Target, a CENP-V/GFA domain-containing protein: MSPAPAAGTPADIHTYTGGCLCQAVRFRATGPLLAAATCHCRECQYLSGGAPAHALLLPAGALRLERGAPREYHYRSAAGRRVMRSFCADCGTPLFGHTEDAGYTVVRAGALDEPERFANQLTVWTASAPPWHAIDTAHPHFAGNAPS

Starting design, a 93-residue helical minibinder: GKDDEIFAALTARLSEAIWNGDEDAAKKVAREILEQAQRASGDRSFAAVFSQIAEQEPDPFKFGTILYAIYLALPEDQQERFEREYKEFVARQ

Modelled complex:
């Protein structure tokens, strides 16, 4: 059995910078890019103003705040895992996410200073997409979560 | 196996250290994971470590996070070697 291809090596270090609309929160994320993904699930729709979520997946621990701090929304998933989603308390911009034992931190592509550095590699939960979502069928895409 | 149980316990400790933002604990556990992979494979090369960890952790995101945690725990000269050997490992797959 071979592992799924890694998006980068441990030393293919990318540095991403960004912040919220009002710039009260600024960040730097440094590390290998594990994946660039699009999620059409209902939670992501709520958190993205109706759009799918577009996110960089980076190793847990890659994120550093450089200005301010986002407000965090904490809850437990149906499986009982600790989940955190965060956004700017002043302007509402969604920023980050982290799920216990997921192995990664989510950085929302819309918060990047250079949003064009997001290039979709993987799309999940297409079964939840309303008819007006565009779905990227040129890359791996799944009705539910990606298989391991 | 005994090695599988040790690896599972170490990765659980790594996950908790990362969740708590405890960088020193994460580096310490990452070094223990490296040493355990070397012991389990019987080979101290980084290529053997990559193979051992990939076998134990098939989830590519967790695999990547473990490798990066090890990378951060290494001295800078070993970081360069780790990166080079990982690129070679991937090319052979």

The site combined the target's strands around Leu34, Pro59, Arg82 and His98, its Glu100–Gly103 loop, and its proline- and alanine-rich N-terminal segment. The binder met it mainly with helices 1, 4 and 5. Every structure and outcome came from a prediction model's assessment of the interface, with nothing measured in the lab. Each round was built on, and compared with, the best design so far, called the baseline.

## Round 1: Y86F

Y86F ranked lower than the starting design. Binder Tyr86, on helix 5, had rested against target Thr9 and Pro10. Phenylalanine lacks only the hydroxyl, which suggests that group mattered, but it had no identified hydrogen bond to the target, and the variant could not be placed reliably.

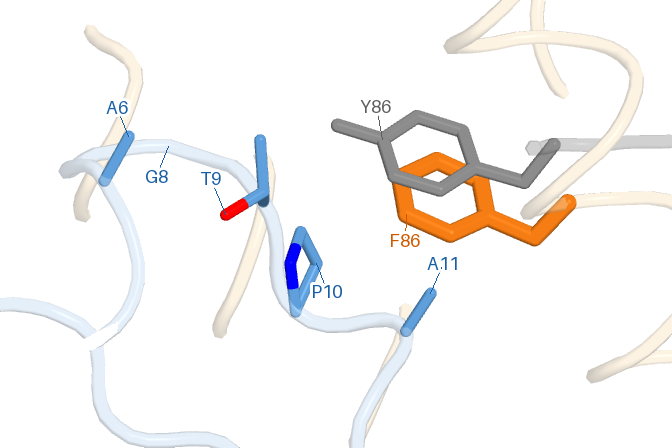
Y86F, with the old side chain in gray, the new in orange, and target residues including Thr9 and Pro10 in blue. These views use one predicted model apiece and draw its polar contacts as dashes; the text follows the consensus of the predictions, so the two can differ.

## Round 2: W19L

W19L was predicted to weaken binding greatly. On helix 1, binder Trp19 had lain against target Arg82, His98 and Glu100. The model found no convincing arrangement with leucine, which is hydrophobic but probably cannot replace a broad indole face beside arginine and histidine.

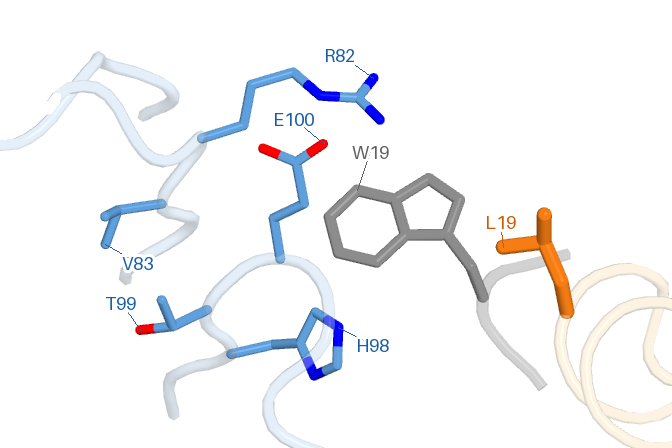
W19L beside target Arg82, His98 and Glu100.

## Round 3: W19K/E83H

The pair W19K/E83H ranked far lower. It removed the same indole along with binder Glu83, which had touched target Ala11, and left the docking uncertain. Lysine near target Arg82 could be repelled, although the effects of the two substitutions were not separated.

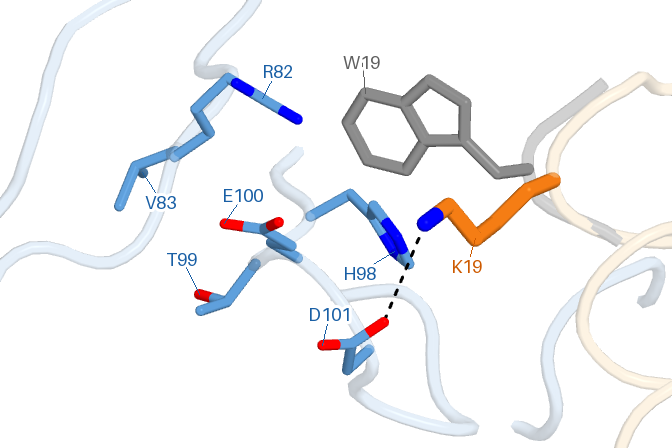
W19K with target Arg82, His98, Glu100 and Asp101.

## Round 4: Y71V

With Y71V, the design was less likely to bind, by the model. Binder Tyr71 had reached from helix 4 to target Pro10. No dependable complex emerged, but a short, branched valine would plausibly miss that contact, and it also suits a helix less well.

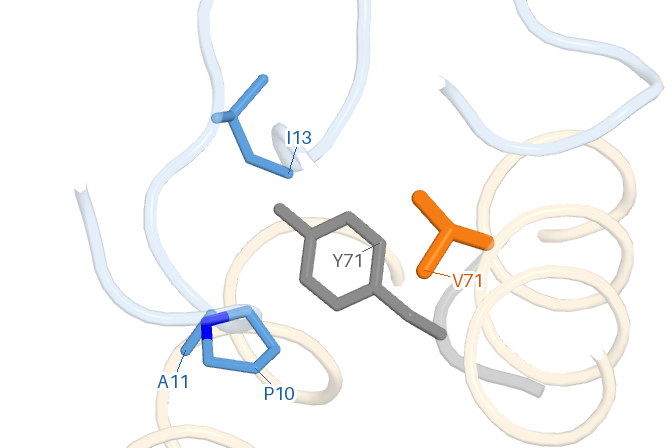
Y71V near target Pro10, Ala11 and Ile13.

## Round 5: Y71F/Y86F

Y71F/Y86F ranked lower, leaving the starting design as the baseline. Both binder tyrosines had met target Pro10, and keeping their rings without the hydroxyls gave no trustworthy placement. Since Y86F had already done worse alone, this said little about phenylalanine at position 71.

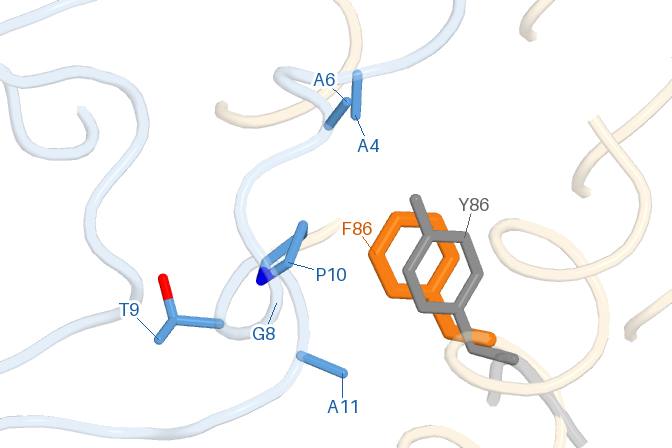
Y86F, one substitution of the pair, beside target Thr9, Pro10 and Ala11.

## Round 6: F89W

F89W ranked higher and became the baseline. Neither ring at this helix 5 position held a consistent contact with the target, but nearby binder Lys87 gained contacts with target Ala11 and Asp12. The larger ring may have acted indirectly, by adjusting how the helix sat.

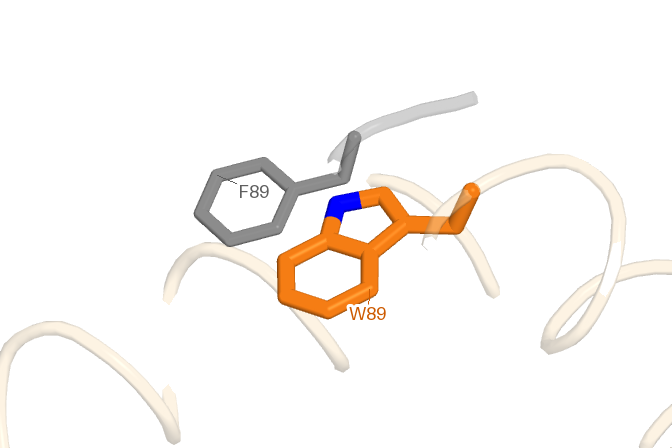
F89W, with no target residue close enough to be drawn.

## Round 7: W19N

By the model, W19N made binding far less likely. In the new baseline, binder Trp19 covered target Arg82, Val83, His98, Thr99 and Glu100; with asparagine, the complex was poorly defined. Taken with leucine and lysine, this small polar replacement suggested that the patch needed a large, flat aromatic surface.

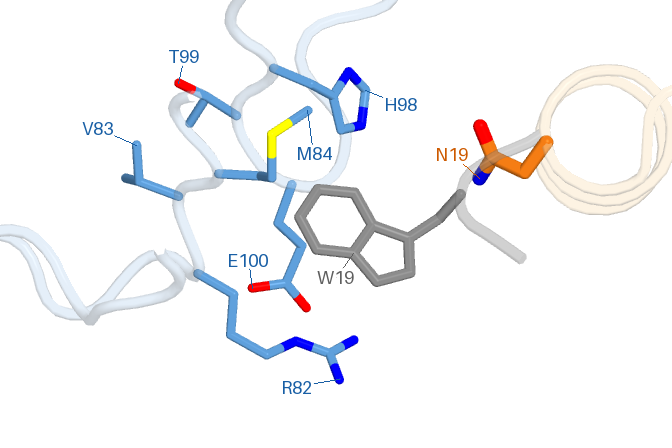
W19N among target Arg82, Val83, His98, Thr99 and Glu100.

## Round 8: I18Q

I18Q was predicted to strengthen binding greatly and was carried forward. Glutamine sat against target Ala60, just as isoleucine had. Elsewhere, binder Lys62 gained contact with target Ala102, binder Thr65 lost a hydrogen bond to the Ala60 backbone, and binder Lys87 lost its packing against target Asp12. A polar amide may suit this loop better, but the contacts did not explain so large a gain.

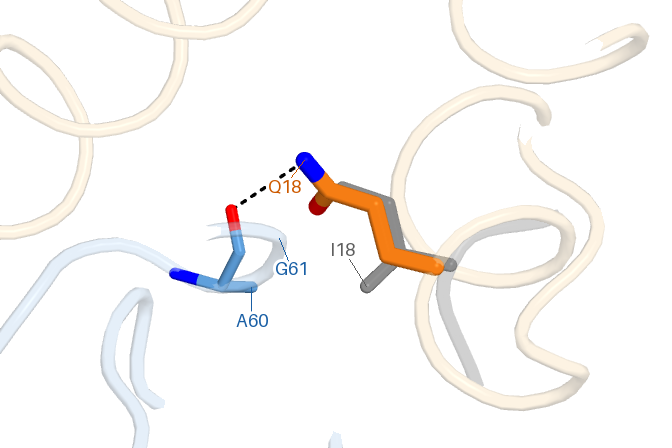
I18Q next to target Ala60 and Gly61.

## Round 9: E23S/F63Y

E23S/F63Y ranked lower and was dropped. Binder Glu23, on helix 2, had formed a salt bridge with target Arg64, which serine did not replace. Binder Phe63 had leaned on target Pro5, whereas tyrosine only grazed Ala6 and Thr9. Either loss could have been responsible.

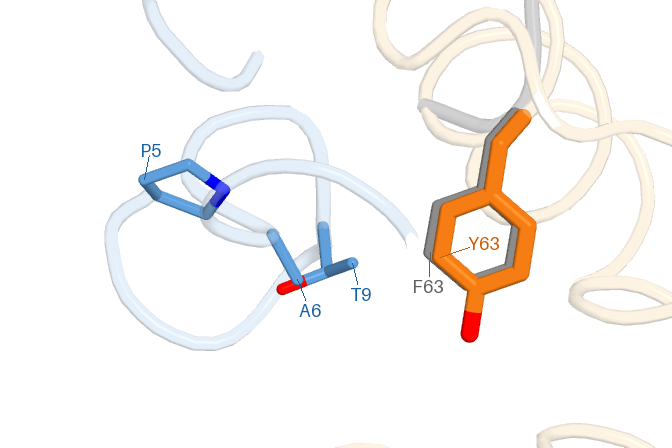
F63Y alongside target Pro5, Ala6 and Thr9.

## Round 10: Y68F

Y68F left the ranking essentially unchanged and was not kept. The binder's ring still lay among target Ile13, Gly31, Pro32, Pro59 and Ala62, but the hydrogen bond to the Thr30 backbone was gone. Binder Pro60 and Leu72 picked up target Ala6 and Gly61, respectively, while binder Lys62 lost target Ala102. Either the ring did most of the work or the new contacts compensated.

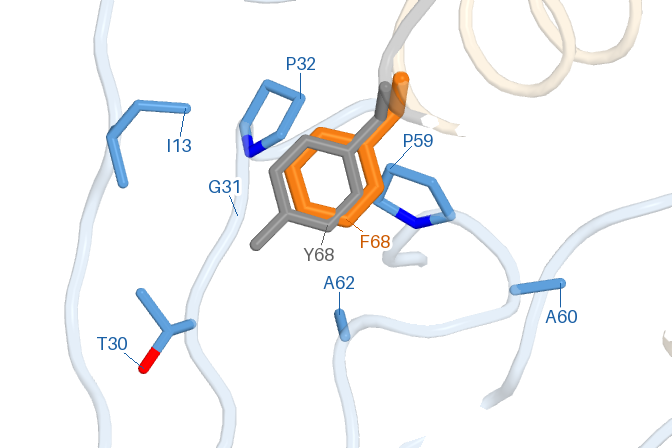
Y68F amid target Ile13, Thr30, Pro32 and Pro59.

## Round 11: K87T/W89F

Predicted binding weakened with K87T/W89F. In this baseline, binder Lys87 touched target Ala11 and made a salt bridge with Asp12, while binder Trp89 reached target Ala6. Threonine merely brushed Ala11, and phenylalanine made no lasting contact. Undoing F89W probably cost something, so the lost charge pair could not take all the blame.

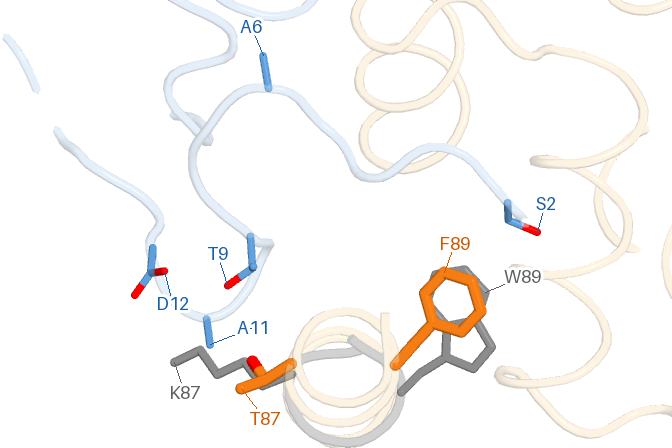
K87T/W89F with target Ala6, Ala11 and Asp12.

## Round 12: F61D/K62Q

F61D/K62Q ranked far below the baseline. Binder Phe61 had occupied a hydrophobic patch of target Leu34, Ala35, Leu57 and Tyr104, while binder Lys62 hydrogen-bonded to the target's Asp101 backbone and touched Ala102. The variant had no reliable docking. Burying aspartate's charge in that patch seems the likelier problem, though neither substitution was tested alone.

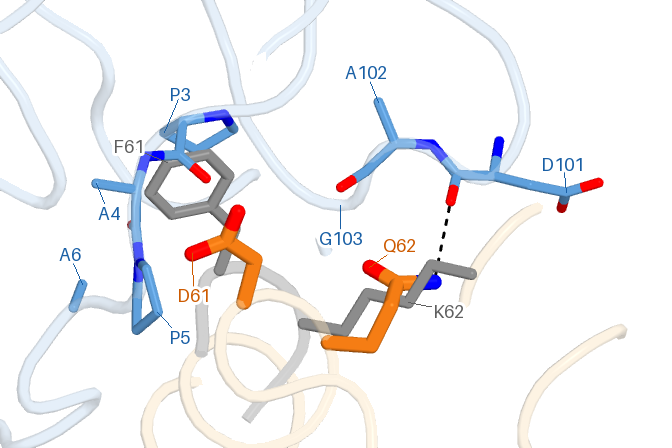
F61D/K62Q near target Pro3 to Ala6 and Asp101 to Gly103.

## Round 13: L67W/V90L

The model judged L67W/V90L more likely to bind, and both substitutions joined the baseline. Binder Leu67 had made no consistent target contact, whereas tryptophan reached target Pro10. Binder position 90 stayed peripheral, skimming target Pro5 and Thr9 instead of Ala6, and binder Lys62 lost target Ala102. Aromatic rings pack well against proline, which offers a plausible reason, but the gain belonged to the pair.

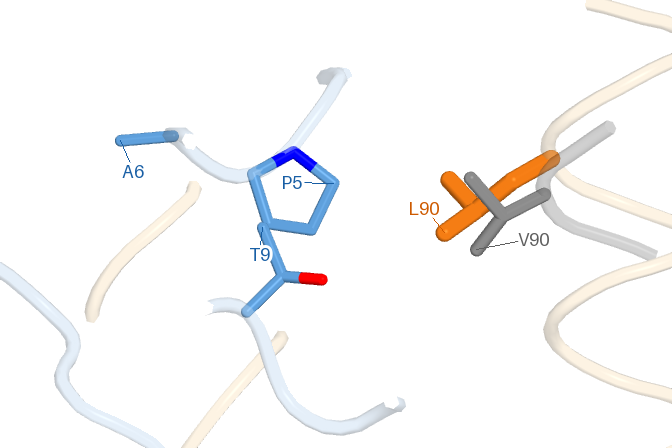
V90L by target Pro5, Ala6 and Thr9.

## Round 14: K28E/Y68F

K28E/Y68F ranked about level with the baseline, which was retained. Binder position 28 had no stable target contact with either charge. Binder Phe68 again gave up the hydrogen bond to target Thr30 while keeping the ring contacts and adding Ile13, and binder Lys87 shifted its packing from target Ala11 to Asp12. This supported the idea that the Tyr68 hydroxyl was dispensable.

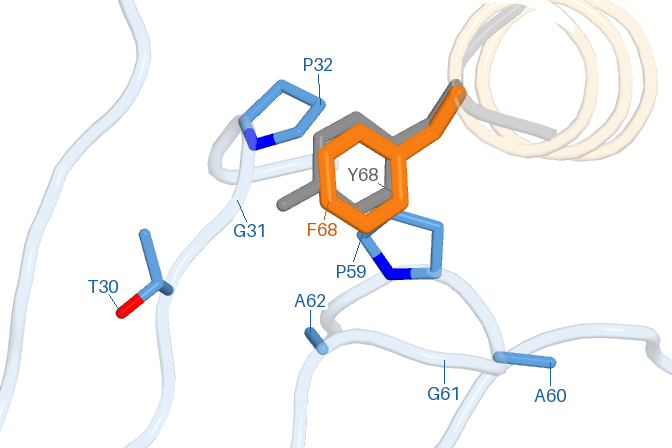
Y68F against target Thr30, Gly31, Pro32 and Pro59.

## Round 15: G64M/E83Q

G64M/E83Q ranked higher and was kept. Binder Gly64 had scarcely reached target Leu34 and Pro59, whereas methionine settled against Pro32 and Leu34. Binder Gln83 turned a marginal contact with target Ala11 into packing and a backbone hydrogen bond, and binder Trp67 also gained contact with that alanine. Filling a hydrophobic gap, replacing a flexible helical glycine and adding an amide hydrogen bond could each have contributed.

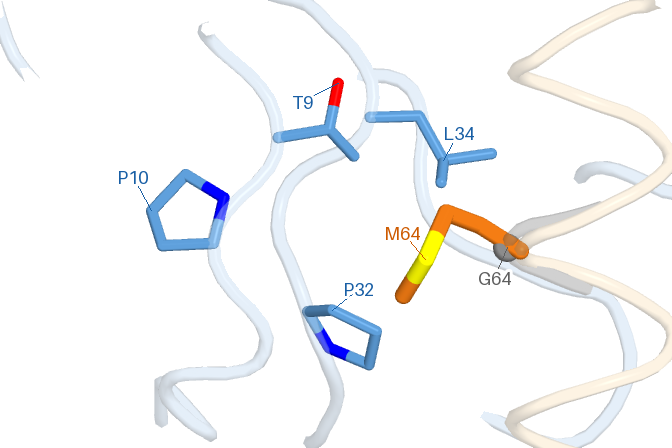
G64M beside target Pro32 and Leu34.

## The design and its interface

The best design carried I18Q/G64M/L67W/E83Q/F89W/V90L and ranked far higher than the start.

Its sequence: GKDDEIFAALTARLSEAQWNGDEDAAKKVAREILEQAQRASGDRSFAAVFSQIAEQEPDPFKFMTIWYAIYLALPEDQQERFQREYKEWLARQ

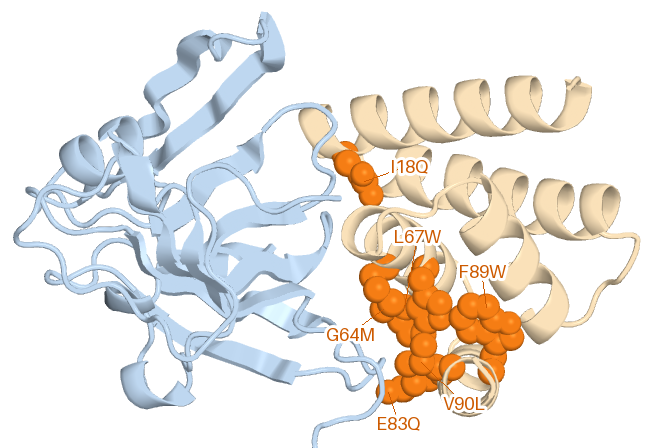
The whole final complex, with the target pale blue, the binder pale orange, and side chains that differ from the start as orange spheres.

The predictions favored an aromatic core on the binder: Trp19 against target Arg82 and His98, Phe61 on the Leu34 and Leu57 patch, and tyrosine or phenylalanine at 68 beside target Pro32 and Pro59. Glutamine at binder position 18 gave the largest gain, and tryptophan at 89 also helped. Binder Met64 with Gln83, and Trp67 with Leu90, were favored as pairs that added packing near target Leu34 and along the N-terminal segment.

Around this core, binder Glu16, Glu23 and Lys87 formed modelled salt bridges with target Arg82, Arg64 and Asp12, respectively, though none was tested alone. The predictions argued against smaller side chains at binder position 19, valine at 71 and phenylalanine at 86. On the weaker evidence of paired substitutions, they also disfavored putting a charge at 61 or removing the charges at 23 and 87.